# A nanobody meets a cupin

The starting design is a nanobody, and the modelling cannot settle where it sits on its target, a cupin domain-containing protein from Arthrobacter. Every structure and outcome here is computed, and none is measured.

Target sequence: MTYQTMSFDSLRPASGAAVFHGSEHGAHASFFVNSRGAERHRHPYEEIFVLLDGEIDFIIDGESGHAASETVIVIPAHTWHEFTATSADGVKMVNIHPVAQMQTEWAR

Starting nanobody: EVQLVESGGGLVQAGGSLRLFCAASGFTFGLGRIAWLRQAPGKRREWVALITRDGRAYYADSVKDRFTISRDNAKNTVSLQMNSLKPEDTAIYFCARILGQYNDLWGQGTQVTVSS

Modelled complex:
Amino acid sequence: MTYQTMSFDSLRPASGAAVFHGSEHGAHASFFVNSRGAERHRHPYEEIFVLLDGEIDFIIDGESGHAASETVIVIPAHTWHEFTATSADGVKMVNIHPVAQMQTEWAR
Amino acid sequence: EVQLVESGGGLVQAGGSLRLFCAASGFTFGLGRIAWLRQAPGKRREWVALITRDGRAYYADSVKDRFTISRDNAKNTVSLQMNSLKPEDTAIYFCARILGQYNDLWGQGTQVTVSS
């Protein structure tokens, strides 16, 4: 068996994202230290948000909601979504793209 | 060329008010999602307020009920009305456009100084 590790310090999370993925053929895991959110977009694959600290308001497939830390959100493929951090320090989160190459379609 | 430009900063007495403006230049699209951030001397840049494309507003707890963010789509501007200003509000104020989970355009900042 082969495993990979990458320390968080080596990813340089100064004011945005630190990106780590376990395999070039498997998945991307994006670590965000203090995200303020994202404009409406979608992917041709499922995306998973893991909220580690902070809170967000979201709109997924046109439906509004709110999520606090220690929440997992599963966003189906081809689903328009956006979110905004409501907590003072932004939101610490992991986004999982279960694909070898990330693909993003931004709303017009 | 695409830029964000802040204006409206200045010196004001504690308890006073200022209105900041964020204007887009060099692009033909609406502003989308715009945030105000501030940085006091020797401190980290902190979030102040955010307005979505459809006009929903969010505020940091330290400014809630004193500051109001709004947008004027006809003028392609976002403004921050700051009331009941305190010396702690002294900072350089920046506007930023947020795309993805990164700020992708920044203004140069405008100084706000609140004297006691």
């Amino acid at each position: 068996m082969t495993y990979q590790t990458m320390s968080f310090d080596s990813l340089r999370p100064a004011s945005g994202a630190a990106v780590f993925h376990g395999s070039e053929h498997g998945a991307h895991a994006s670590f965000f230290v203090n995200s303020r959110g994202a404009e409406r977009h979608r992917h041709p694959y499922e995306e998973i948000f893991v909220l580690l600290d902070g809170e967000i308001d979201f709109i997924i497939d046109g439906e509004s909601g709110h999520a606090a830390s220690e929440t997992v959100i599963v966003i189906p493929a081809h689903t328009w979504h956006e979110f905004t951090a409501t907590s003072a320090d932004g939101v610490k989160m992991v986004n999982i793209h279960p694909v070898a190459q990330m693909q993003t379609e931004w709303a017009r | 060329e695409v830029q964000l430009v802040e204006s409206g900063g200045g010196l004001v007495q504690a308890g006073g008010s200022l209105r900041l403006f964020c204007a887009a230049s060099g692009f033909t699209f609406g502003l989308g999602r715009i945030a105000w951030l501030r940085q006091a001397p020797g401190k980290r840049r902190e979030w102040v307020a955010l307005i979505t494309r459809d006009g929903r507003a969010y505020y940091a707890d330290s400014v809630k009920d004193r500051f109001t963010i709004s947008r004027d789509n006809a003028k392609n501007t976002v403004s921050l009305q700051m009331n009941s200003l305190k010396p702690e509000d002294t900072a350089i104020y920046f506007c930023a456009r947020i795309l993805g989970q990164y700020n992708d355009l920044w203004g140069q900042g405008t100084q706000v100084t609140v004297s006691s």

Residues are numbered sequentially along each chain, without an antibody scheme. Every mutation is in the binder, and each variant is compared with the baseline, the best design so far.

## CDR2 and the target's strands

We begin with L to T at position 50, where the uncertain pose leaves the leucine's partners unknown. How does this variant compare with the start?

Result: It is predicted to bind far better and becomes the baseline. The nanobody now has a defined pose, although T50 only grazes target R36 and T84. Such light contact does not explain the gain, but a smaller, more polar side chain may let its neighbours settle against the target.

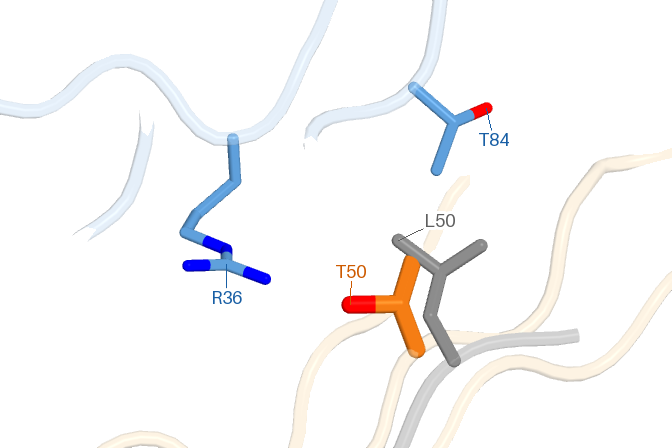
L to T at position 50 beside target R36 and T84, with the old side chain gray, the new one orange and target residues blue. Throughout, dashed lines are the polar contacts of just the one model drawn; only those that persist from model to model count as bonds in the text.

In this pose, binder Y58 hydrogen-bonds to target D57 and rests against D57, T84 and T86. With Y to N at position 58, does the nanobody hold on as well?

Result: No, it is predicted to hold on far less well, and its placement becomes uncertain. Asparagine can form hydrogen bonds, but probably lacks the reach and broad face of tyrosine.

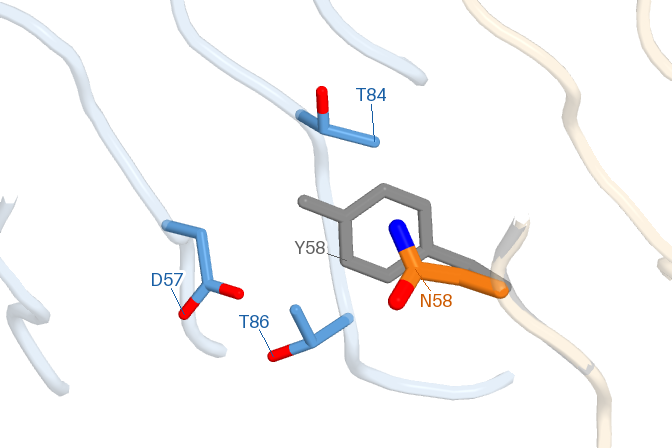
Y to N at position 58, overlaid on the baseline pose, with target D57, T84 and T86.

Nearby, binder R56 forms a salt bridge with target E82. Does R to S at position 56 raise, lower or preserve binding?

Result: It lowers predicted binding sharply, and no reliable pose remains. Serine gives up both charge and length, and this variant alone cannot tell us which matters.

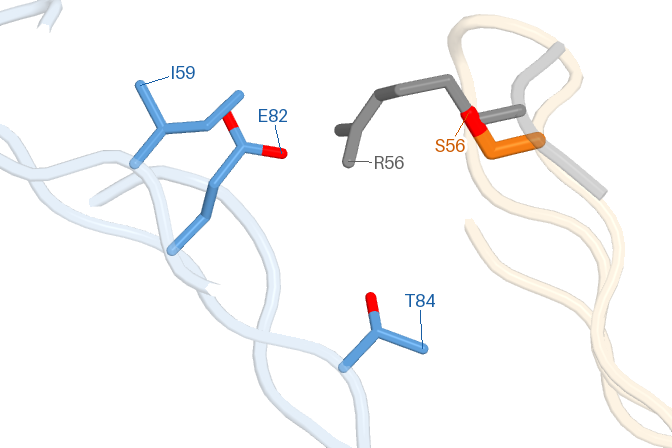
R to S at position 56, with target I59, E82 and T84.

Y to S at position 58 puts a short side chain with a hydroxyl where the ring meets target D57, T84 and T86. What outcome should we expect?

Result: Binding is likely much impaired, and the nanobody has no settled position. Serine's hydroxyl presumably lies too close to the backbone to stand in for tyrosine's.

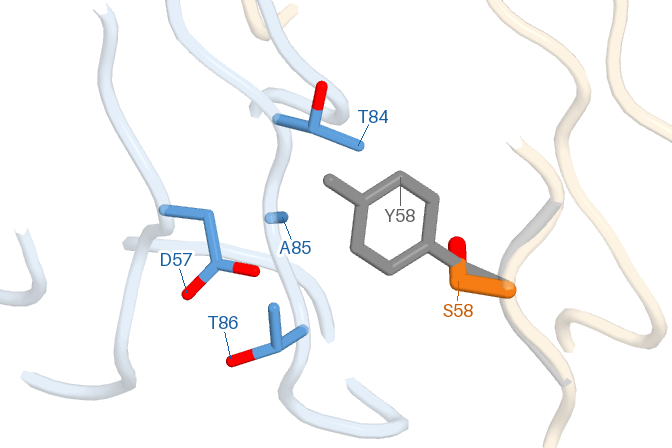
Y to S at position 58, overlaid on the baseline pose, with target D57, T84, A85 and T86.

R to Q at position 56 offers target E82 a neutral amide in place of its salt-bridge partner. What happens to binding?

Result: It likely stays put, and the baseline keeps R56. Q56 makes no lasting target contact, but binder R33 gains a salt bridge with target E39. The charge at 56 therefore seems dispensable. Glutamine may fare better than serine through its length or through that compensating bridge.

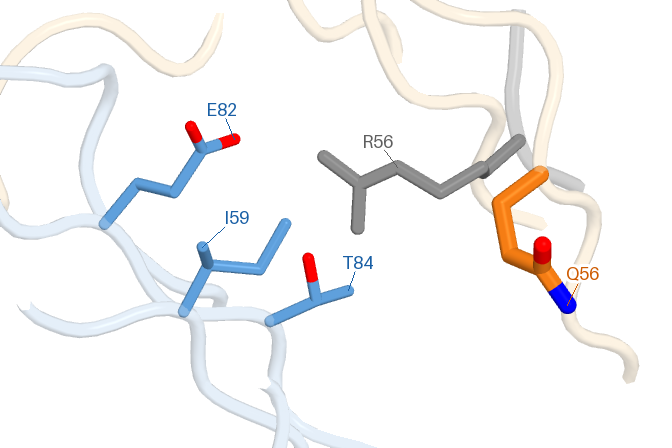
R to Q at position 56, with target I59, E82 and T84.

## Around target E39 and T84

In CDR1, R33 forms a salt bridge with target E82 and hydrogen-bonds to T84 and the backbone of A38. It also lies against target E39, bonding to it through its own backbone. What would you expect from R to P at position 33?

Result: It probably weakens binding greatly, and the pose is no longer defined. Proline lacks both arginine's charged tip and a backbone NH, so it plausibly undoes side-chain and backbone interactions together.

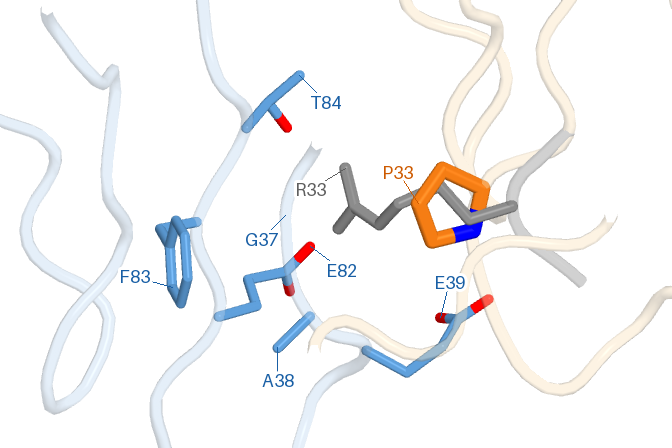
R to P at position 33, overlaid on the baseline pose, with target A38, E39, E82 and T84.

L is hydrophobic but has neither ring nor hydroxyl to offer Y58's target partners, D57, T84 and T86. After Y to L at position 58, how does binding compare with the baseline?

Result: It is predicted to be far worse, with no dependable pose. Hydrophobic bulk alone apparently does not suit this polar patch.

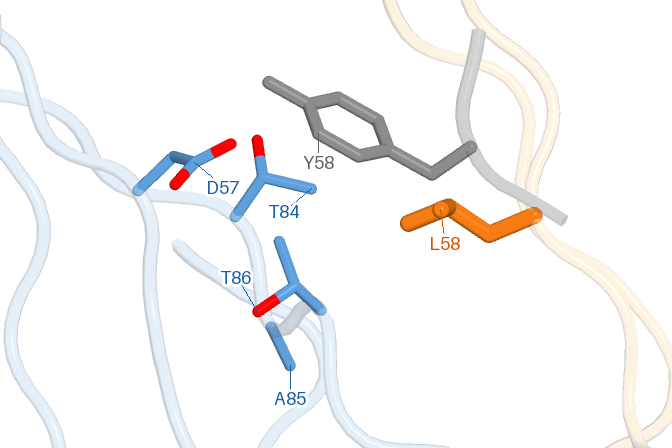
Y to L at position 58, with target D57, T84, A85 and T86.

In CDR3, L99 just brushes target E39 and W106. Does the nanobody hold on as well with L to N at position 99?

Result: No, its predicted hold is weaker. N99 only skims target W106. Binder Q101 gains a backbone-to-backbone hydrogen bond with target G37, while Y58 loses its bond to target D57. A small polar residue may suit the tryptophan poorly and shift the whole fit.

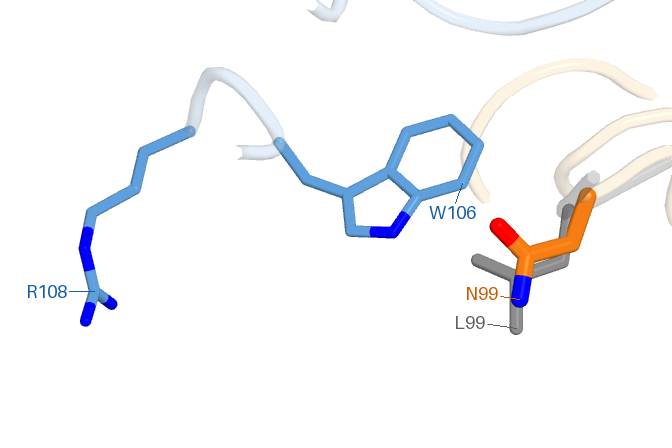
L to N at position 99, with target W106 and R108.

R to W at position 33 brings a large aromatic ring into arginine's network with target A38, E39, E82 and T84. Is binding raised, lowered or preserved?

Result: Predicted binding is lowered, though less than with proline. W33 keeps the backbone bond to target E39 and lies against A38, E39, E82 and F83, but arginine's side-chain bonds disappear. Binder Y58 loses its bond to target D57 and its contact with T86, while the binder's own W106 meets target S15. Packing seems only a partial substitute for the polar network.

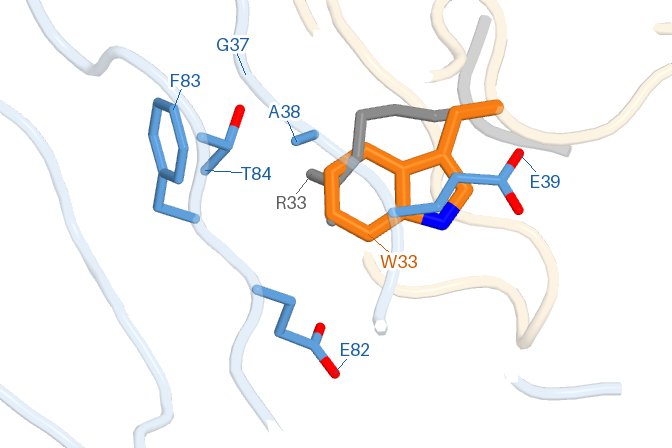
R to W at position 33, with target A38, E39, E82, F83 and T84.

Y to F at position 58 keeps the ring that covers target T84 and T86 and removes the hydroxyl available to D57. What is the expected outcome?

Result: Binding is likely impaired, and the pose becomes uncertain. The loss is milder than with asparagine, serine or leucine, suggesting that ring and hydroxyl both contribute.

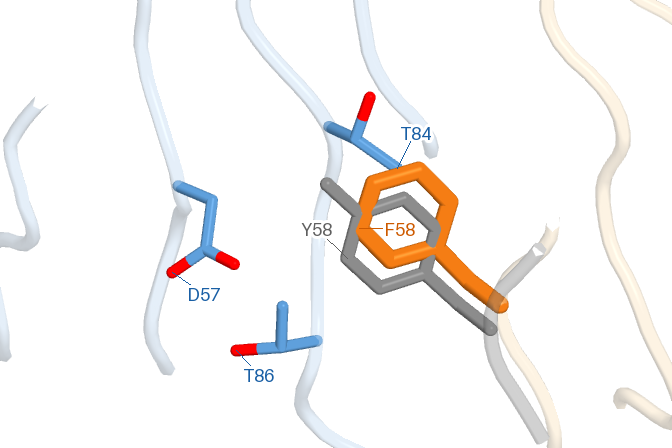
Y to F at position 58, with target D57, T84 and T86.

Y to R at position 58 places a positive charge where tyrosine bonds to the target's acidic D57. What happens to binding here?

Result: It likely falls steeply, and no clear pose emerges. An opposite charge on a flexible chain apparently cannot replace a flat ring that holds its hydroxyl in place.

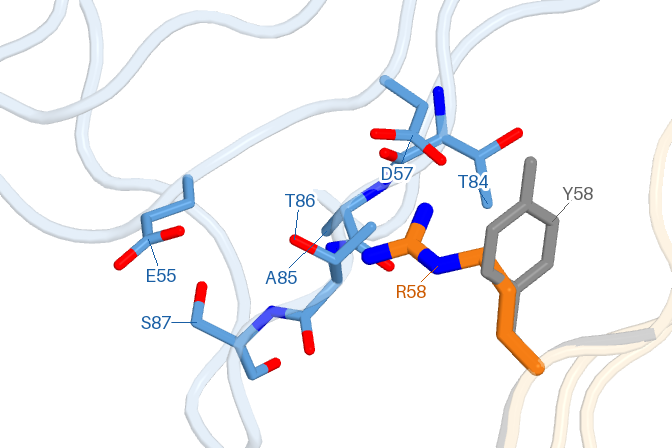
Y to R at position 58, overlaid on the baseline pose, with target E55, D57, T84 and T86.

## CDR3 and the target's loops

The baseline still differs from the start only by T50, and its L99 lightly touches target E39 and W106. What would you expect L to M at position 99 to do?

Result: It probably strengthens binding, and M99 joins the baseline. Methionine nestles against target E39 and W106, and its backbone hydrogen-bonds to that of E39. Its long, unbranched, nonpolar side chain may fill space that leucine and asparagine hardly reach.

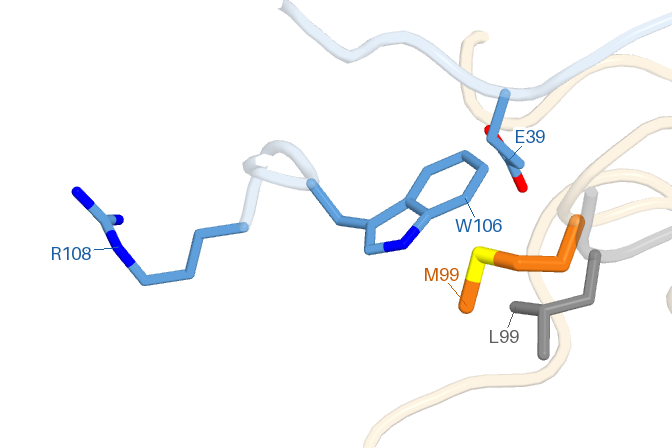
L to M at position 99, with target E39, W106 and R108.

Binder Y102 leans on the target's hydrophobic V19 and F32. Following Y to D at position 102, how does the variant compare with the baseline?

Result: It is predicted to bind better, and D102 is carried forward. Aspartate retains only a glancing contact with target F32, so the contacts do not explain the gain. Perhaps the loop sits more easily without the bulky ring.

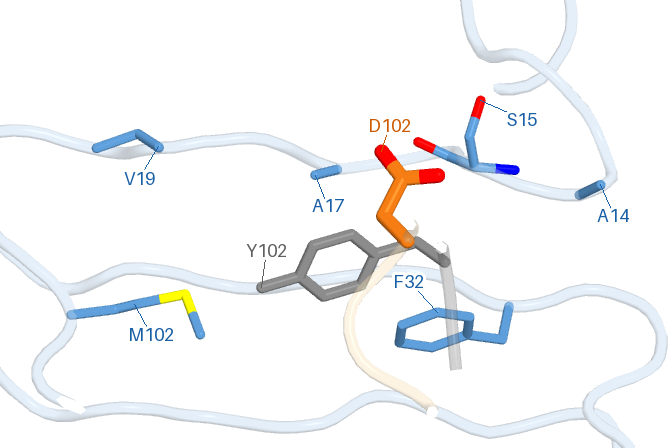
Y to D at position 102, with target S15, V19, F32 and M102.

Binder Q101 rests against target M102, T104 and W106 and hydrogen-bonds to T104. With Q to K at position 101, does the nanobody hold on as well?

Result: Yes, about as well in the prediction, and Q101 stays. K101 contacts target H41 and W106, hydrogen-bonds to H43 and H97, and forms a salt bridge with E47. The cost of drawing a charge out of water may offset these new bonds.

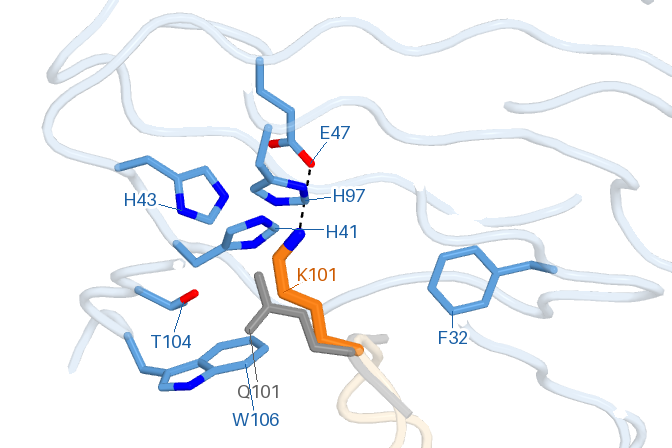
Q to K at position 101, with target H41, H43, E47, H97 and W106.

Q to R at position 101 presents a broader charged group to glutamine's target partners, M102, T104 and W106. Does it raise, lower or preserve binding?

Result: It preserves predicted binding, leaving the baseline unchanged. R101 keeps a hydrogen bond to target T104 without the surrounding packing, which suggests that this packing contributes little.

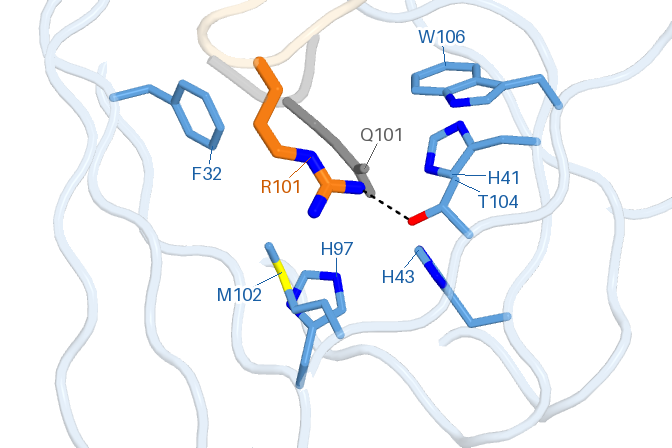
Q to R at position 101, with target M102, T104 and W106.

Binder I98 sits against target R36 and G37. What outcome do you expect from I to E at position 98, which sets an acid beside that arginine?

Result: Binding is likely severely impaired. E98 touches target R36 without forming a salt bridge and loses G37. Binder R33, which in this baseline bridges to target E39 and E82, loses those bridges too. The added negative charge may disturb R33's pairing with the target's acids.

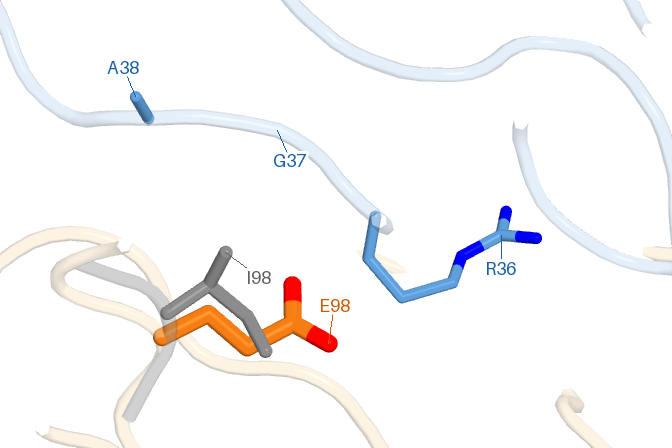
I to E at position 98, with target R36, G37 and A38.

## Near the target's C-terminal segment

In CDR2, R53 forms a salt bridge with target E39. What happens to binding with R to K at position 53?

Result: It likely stays level, and R53 remains. K53 gives up the bridge and hydrogen-bonds to the backbone of target R108. Either the exchange is roughly even or neither contact matters much.

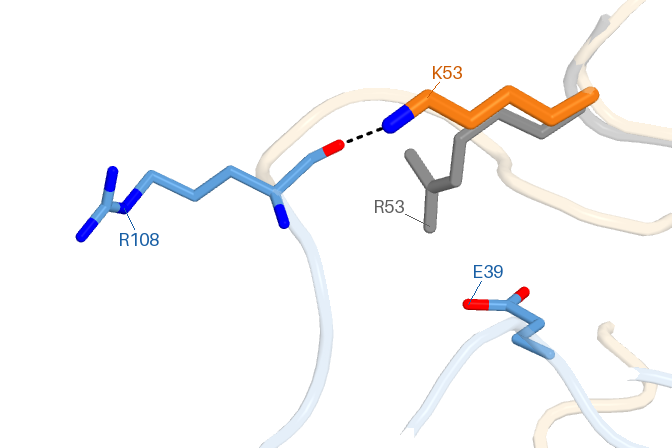
R to K at position 53, with target E39 and R108.

Q to S at position 101 shortens the side chain that meets target M102, T104 and W106. What, if anything, should that do to binding?

Result: Probably nothing, so the baseline stands. S101 makes only faint contact with target W106. Since serine, lysine and arginine all fare like glutamine, this side chain seems to bear little of the load.

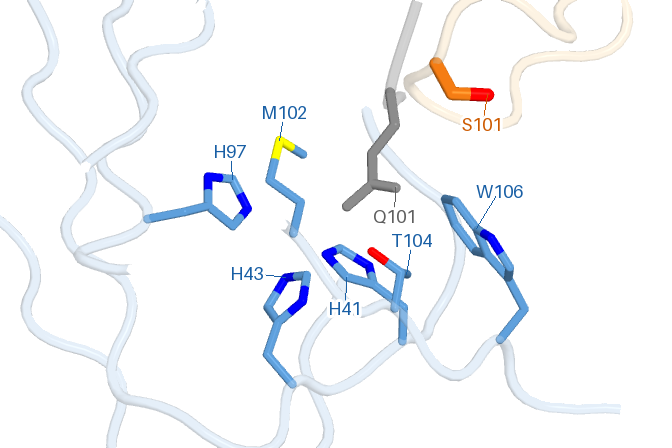
Q to S at position 101, with target M102, T104 and W106.

## The whole interface

The best design carries L to T at position 50, L to M at position 99 and Y to D at position 102. It is predicted to bind far better than the start, with a confidently modelled interface.

Final nanobody: EVQLVESGGGLVQAGGSLRLFCAASGFTFGLGRIAWLRQAPGKRREWVATITRDGRAYYADSVKDRFTISRDNAKNTVSLQMNSLKPEDTAIYFCARIMGQDNDLWGQGTQVTVSS

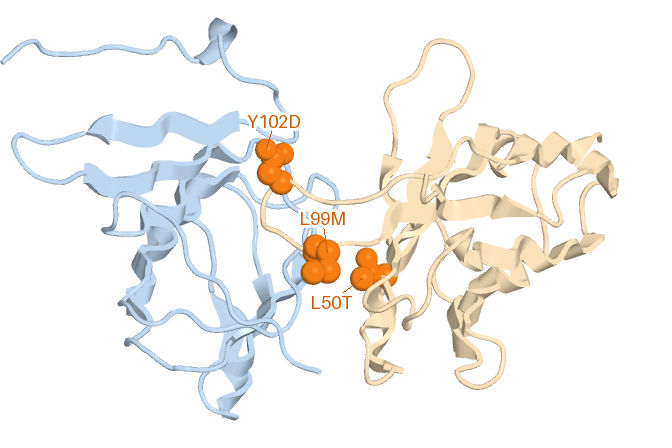
The final complex, with the target pale blue, the binder pale orange and side chains that differ from the start as orange spheres.

What, then, does this target want from a binder? The predictions favor arginine at 33, pairing with target E39 and E82, and tyrosine at 58, with its ring over target T84 and T86 and a hydrogen bond to D57. They favor nonpolar side chains in CDR3, with I98 against target R36 and G37 and M99 against target E39 and W106. Framework W47 also rests on target R36 and A88, though no variant tests it.

Smaller polar residues are favored at 50 and 102, where threonine and aspartate hardly touch the target. There is latitude for lysine at 53, glutamine at 56 and polar residues of several sizes at 101. The predictions argue against every tested replacement of R33 or Y58, and against serine at 56, glutamate at 98 and asparagine at 99. They also discourage choosing a charge simply because the opposite charge lies nearby, when the residue it replaces already fits the surface.